Interviewer: How does an antibody grip a site where greasy methionines lie among acidic side chains and exposed backbone? The target is an RND transporter from Hyphomicrobiales: MNGQLSVVRIDTGRAPSAPSQSSAQPAAANLPTVSGTVEKVDTGAGKITLDHGAIPNLNMDAMTMVFRAQDPAILKGVKAGDKVQFQADRVNGQISVISIRKAR

The starting Fv, numbered sequentially along each chain, is: VH: QVQLVQSGAEVKKPGASVKVSCKGSGYTFRGLQMHWVRQAPGQRLEWIGEINGYNDYKRYNQKFKGRVTLTVDISASTAYMELSSLRSEDTAVYYCARNGATISTPAIWGQGTLVTVSS VL: DVVMTQSPLSLPVTPGEPASISCRSSQSLDSGDGRNNFNWYLQKPGQSPQLLIYGVSNRFSGVPDRFSGSGSGTDFTLKISRVEAEDVGVYYCMQKRYRPYTFGQGTKVEIK

Designer: It needs nonpolar cover and well-placed hydrogen bonds. Its heavy chain meets the target's Met60 to Val66, a loop running into a strand, while its light chain pairs charges with the target's Glu39, Asp51 and Lys83. Every structure and outcome here is predicted, and none is measured. The template is the best design so far.

Interviewer: What happens with heavy-chain Y54F/N55I/G100W?

Designer: Tyr54 rests against target Met60 and Ile95, while Asn55 and Gly100 only graze the target. Computed binding goes down. No reliable complex emerges, so the responsible swap is unclear, though tryptophan may crowd the space glycine occupies.

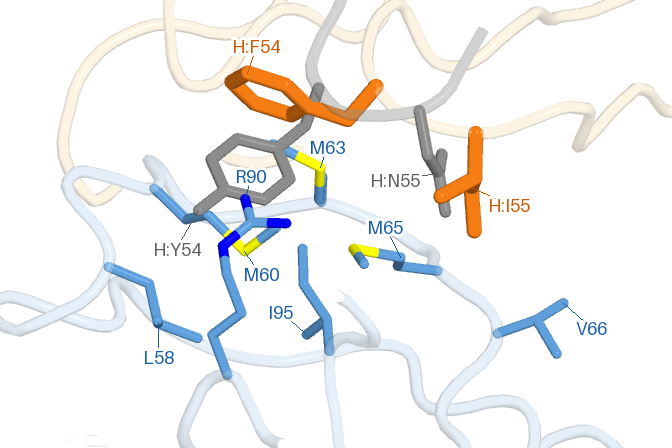
Heavy-chain Y54F/N55I near target Met60, Val66 and Ile95, with old side chains gray, new ones orange and target residues blue. These views use one predicted model apiece and draw its polar contacts as dashes; only those that persist from model to model count as bonds in the text.

Interviewer: And heavy-chain L32S?

Designer: Leu32, in CDR-H1, brushes target Asp61 and Met63. Computed binding goes up, and this mutant becomes the template. Serine's contacts are equally faint, so they don't explain the gain. A small polar residue may sit more comfortably beside the aspartate.

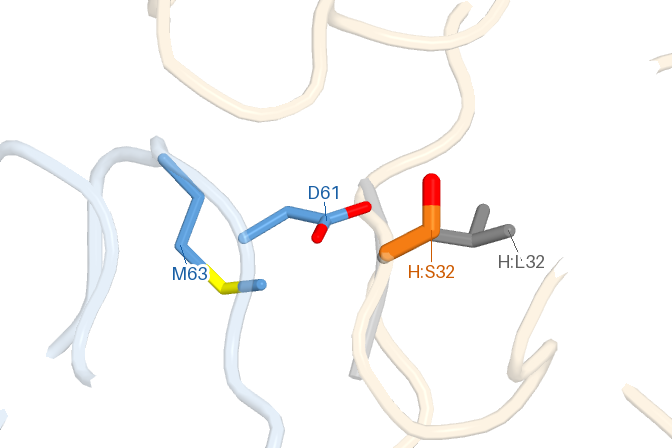
Heavy-chain L32S beside target Asp61 and Met63, with the old binder overlaid on the new pose.

Interviewer: What about heavy-chain S104N?

Designer: Ser104, in CDR-H3, hydrogen-bonds to target Asp51 and lies against Ala62 and Met63. The swap raises computed binding and is kept. Asparagine preserves those contacts and adds hydrogen bonds to target Thr64 and the Met63 backbone. These probably outweigh the lost salt bridge between light-chain Lys96 and target Asp51.

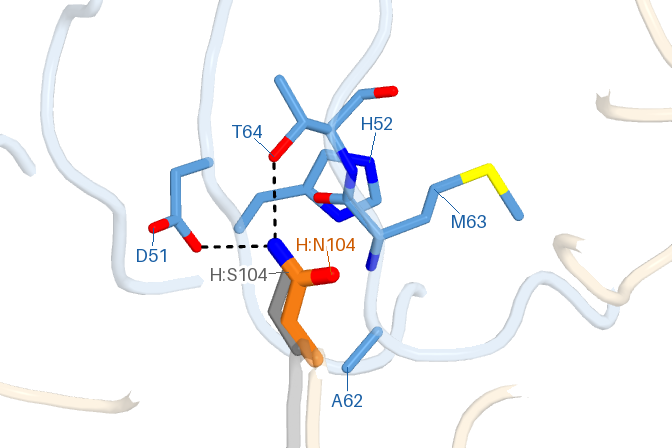
Heavy-chain S104N among target Asp51, Ala62, Met63 and Thr64.

Interviewer: Heavy-chain G31N?

Designer: Gly31 bonds backbone to backbone with target Asp61. Computed binding holds about level, so the template stays. Asparagine adds a hydrogen bond to the backbone of target Asn59, but heavy-chain Thr28 loses its bond to that residue, which suggests an even trade.

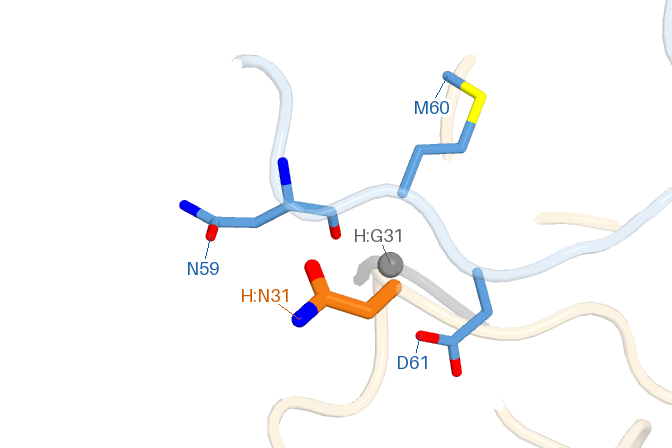
Heavy-chain G31N beside target Asn59, Met60 and Asp61.

Interviewer: How does heavy-chain S32K/Y57L/N104Q fare?

Designer: Here Ser32 hydrogen-bonds to target Asp61, Tyr57 covers target Thr49 and Thr64 through Val66, and Asn104 links target Asp51 and Thr64. Computed binding falls sharply. The pose moves, and although lysine pairs with Asp61, leucine retains only Thr64 and glutamine turns to target His52. Losing both aromatic cover and the asparagine network is the likely cost.

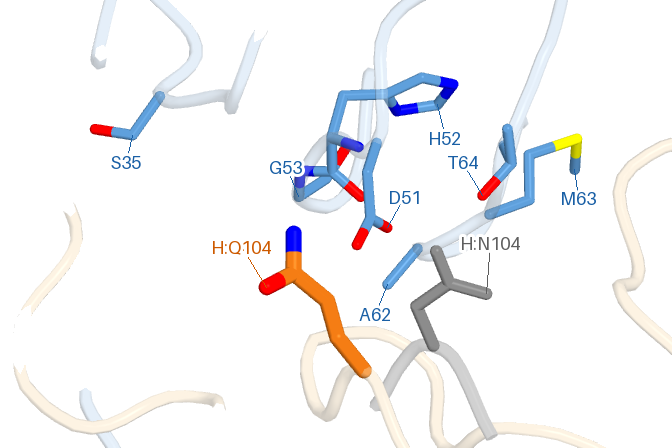
Heavy-chain N104Q near target Asp51, His52 and Thr64.

Interviewer: And heavy-chain S32R/T102V with light-chain K96W?

Designer: Ser32 has its bond to target Asp61, Thr102 skims target Ala54 and Ala62, and Lys96 skims target Thr64. There is a large drop in computed binding. Arginine forms a salt bridge with Asp61, valine stays marginal and tryptophan finds no lasting partner. The antibody resettles, possibly to fit the added bulk, and heavy-chain Tyr54 and Tyr57 both give up contacts.

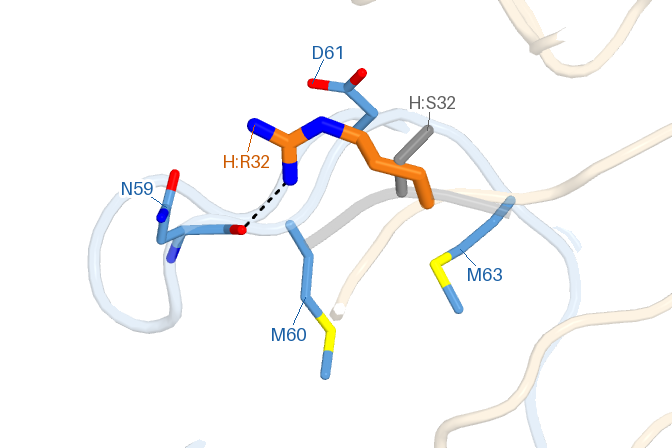
Heavy-chain S32R near target Asn59, Asp61 and Met63.

Interviewer: What does light-chain G32S do?

Designer: Gly32, in CDR-L1, lightly meets target Lys83. Computed binding is essentially unchanged, and glycine stays. Serine hydrogen-bonds to the backbone of target Gly81, but such a peripheral bond may merely replace one with water.

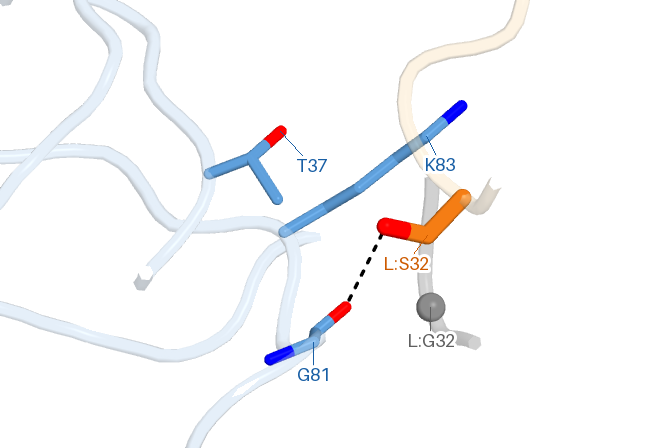
Light-chain G32S beside target Thr37, Gly81 and Lys83.

Interviewer: Heavy-chain G31I/R98N/N99M?

Designer: These positions hold the target's loop: Gly31 bonds to its Asp61 backbone, Arg98 pairs with the Asp61 charge, and Asn99 bonds to its Ala62 backbone. Computed binding goes far down, and the mutant has no dependable placement. Removing the loop's polar partners is a plausible cause, though the swaps can't be separated.

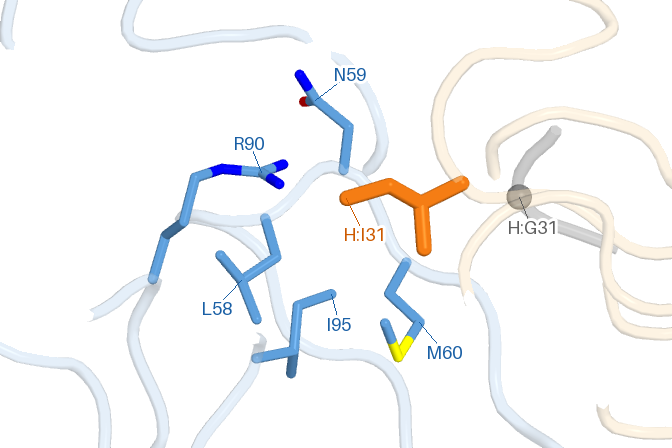
Heavy-chain G31I near target Leu58, Asn59 and Met60.

Interviewer: What about heavy-chain N52F/N55D/Y57H?

Designer: In CDR-H2, Asn52 touches target Met63, Asn55 bonds to the backbone of target Val66, and Tyr57 lies along that strand. Computed binding declines. In an altered pose, phenylalanine reaches target Met60, Met63 and Met65, but aspartate disengages, histidine covers less, and heavy-chain Tyr54 leaves target Met60. The new methionine contacts apparently can't repay those losses.

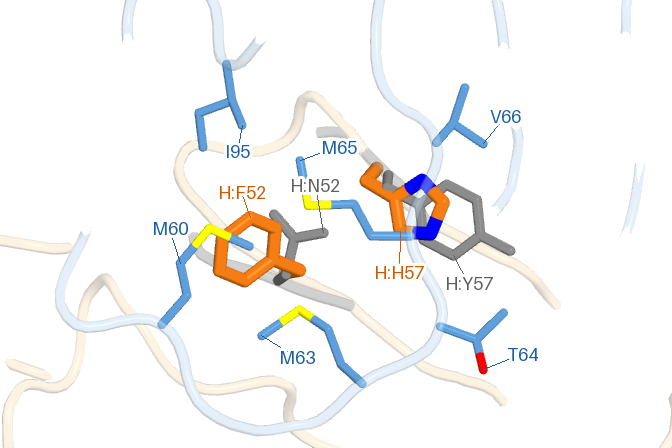
Heavy-chain N52F/Y57H near target Met60, Met63, Met65 and Val66, with the old binder overlaid on the new pose.

Interviewer: And heavy-chain N99L with light-chain R35L/R99H?

Designer: Asn99 holds the backbone of target Ala62, while Arg35 and Arg99 form salt bridges with target Asp51 and Glu39, respectively. This mutant's computed binding plunges. Without a trustworthy structure, I can only suspect the combined loss of a hydrogen bond and complementary charges.

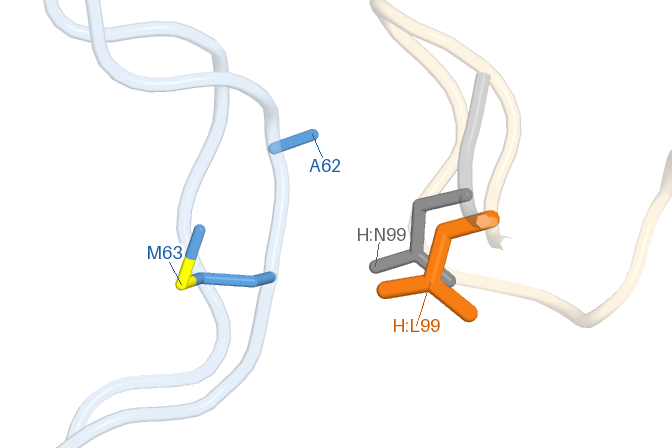
Heavy-chain N99L beside target Ala62 and Met63.

Interviewer: Heavy-chain N99V by itself?

Designer: That replaces the same partner of target Ala62. Computed binding goes down steeply. Valine scarcely reaches Ala62, and the antibody shifts. Its branched, nonpolar side chain cannot hydrogen-bond, which suggests that the asparagine amide anchors CDR-H3 to the loop.

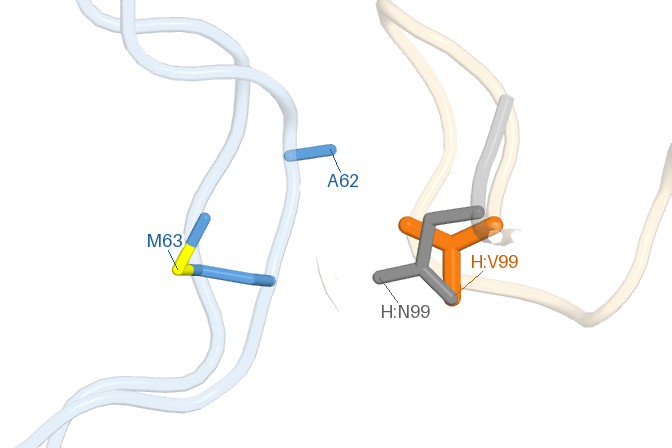
Heavy-chain N99V beside target Ala62 and Met63.

Interviewer: What comes of heavy-chain N104M?

Designer: Asn104 bonds to the target's Asp51, Thr64 and Met63 backbone. Computed binding drops a long way, and no convincing complex forms. Methionine cannot donate those hydrogen bonds, so this spot seems to need polarity despite the target methionine beside it.

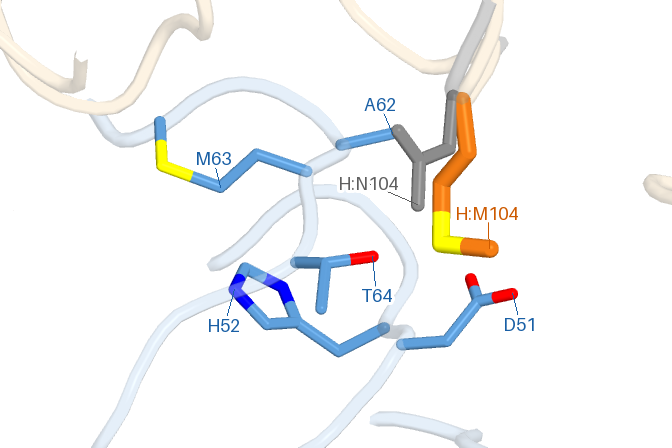
Heavy-chain N104M near target Asp51, Met63 and Thr64, with the mutant overlaid on the template's pose.

Interviewer: Heavy-chain Y54F/N104H with light-chain D33T?

Designer: Tyr54 bonds to the target's Leu58 backbone and covers its Met60, Met65 and Ile95. Asn104 has its network, and Asp33 meets target Thr37 and Lys83. Computed binding goes down. Histidine preserves the network, but phenylalanine lacks the hydroxyl bond, threonine loses Lys83, and heavy-chain Tyr57 leaves target Met65 and Val66. Any of these losses could matter.

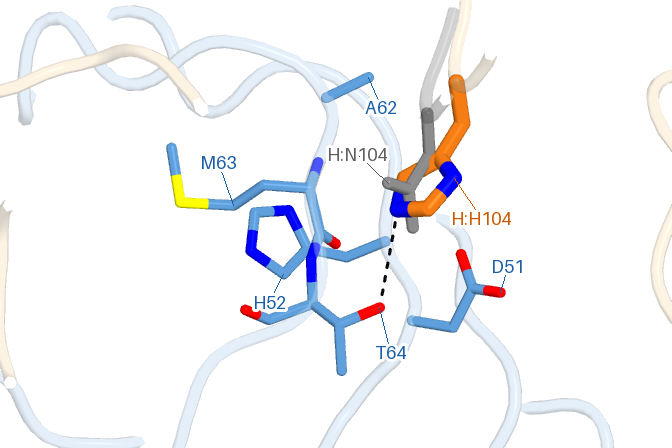
Heavy-chain N104H among target Asp51, Ala62, Met63 and Thr64.

Interviewer: And heavy-chain G31N with light-chain V56A/R99L?

Designer: Gly31 has its backbone bond to target Asp61, Val56 makes no consistent contact, and Arg99 pairs with target Glu39. Computed binding goes up, making this the template. Asparagine engages target Asn59, and heavy-chain Tyr54 gains target Met63 while releasing Leu58. Neither new light-chain residue holds the target. Since G31N alone is neutral, the light-chain swaps or the combination probably matter, but the contacts don't show how.

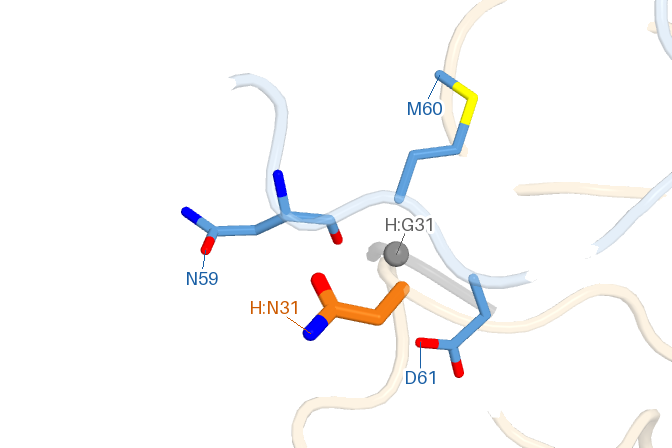
Heavy-chain G31N near target Asn59, Met60 and Asp61.

Interviewer: What about heavy-chain T102S with light-chain G34R/Y98F?

Designer: Thr102 grazes target Ala54 and Ala62, while Gly34 and Tyr98 have no regular partner. Computed binding hardly moves, and the template stands. Arginine leans on target Thr37, serine remains marginal and phenylalanine stays unengaged, so these edge positions appear tolerant.

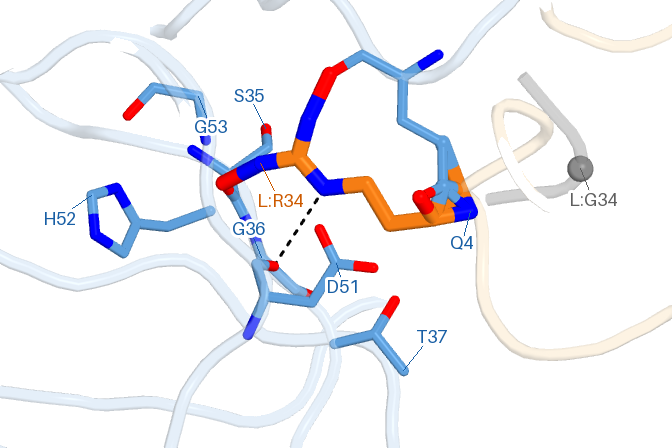
Light-chain G34R near target Thr37 and Asp51, with the old binder overlaid on the new pose.

Interviewer: Heavy-chain N55M?

Designer: Asn55 hydrogen-bonds to the backbone of target Val66. The swap lowers computed binding. Methionine makes no stable contact, and heavy-chain Tyr54 loses a bond to the backbone of target Asn59. The strand probably favors a hydrogen-bond donor here, which also fits the isoleucine and aspartate mutants.

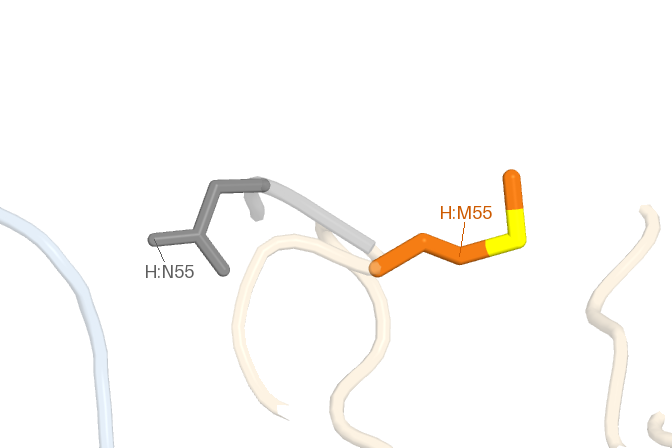
Heavy-chain N55M, with the old binder overlaid on the new pose.

Interviewer: And heavy-chain S32R alone?

Designer: In this template, Ser32 just brushes target Asp61 and Met63. Computed binding falls heavily. The new arginine forms a salt bridge with Asp61, while heavy-chain Arg98 loses its own. It seems to displace a better-placed partner here, and the earlier lysine and arginine mutants also fit the idea that long cations suit this position poorly.

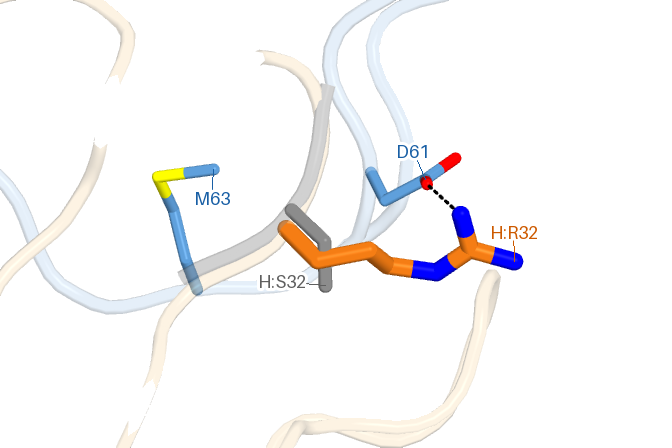
Heavy-chain S32R beside target Asp61 and Met63.

Interviewer: Which design comes out best?

Designer: The one carrying heavy-chain G31N/L32S/S104N and light-chain V56A/R99L. Its computed binding is far above the start's, and its interface is confidently predicted. Its sequence is: VH: QVQLVQSGAEVKKPGASVKVSCKGSGYTFRNSQMHWVRQAPGQRLEWIGEINGYNDYKRYNQKFKGRVTLTVDISASTAYMELSSLRSEDTAVYYCARNGATINTPAIWGQGTLVTVSS VL: DVVMTQSPLSLPVTPGEPASISCRSSQSLDSGDGRNNFNWYLQKPGQSPQLLIYGASNRFSGVPDRFSGSGSGTDFTLKISRVEAEDVGVYYCMQKRYLPYTFGQGTKVEIK

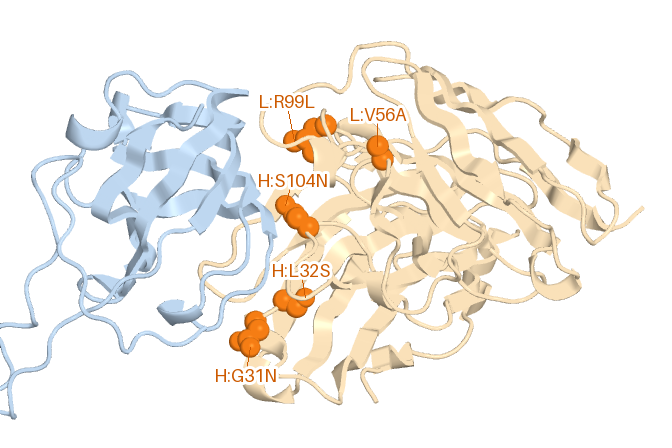
The final complex, with the target pale blue, the binder pale orange and side chains that differ from the start as orange spheres.

Interviewer: So what does this target want from a binder?

Designer: The predictions favor short amides placed against its backbone: heavy-chain Asn99 at target Ala62, heavy-chain Asn55 at target Val66, and heavy-chain Asn104 linking target Met63, Asp51 and Thr64. They favor heavy-chain Arg98 as the partner of target Asp61, with a small residue at heavy-chain position 32. Heavy-chain Tyr54 and Tyr57 supply aromatic cover for the target's methionines, Val66 and Ile95, although neither is changed in isolation.

The light-chain rim looks more forgiving, and in the best design target Glu39 pairs with heavy-chain Arg59. The swaps the predictions disfavor most clearly are nonpolar replacements for the anchoring asparagines and a bulky cation competing for target Asp61.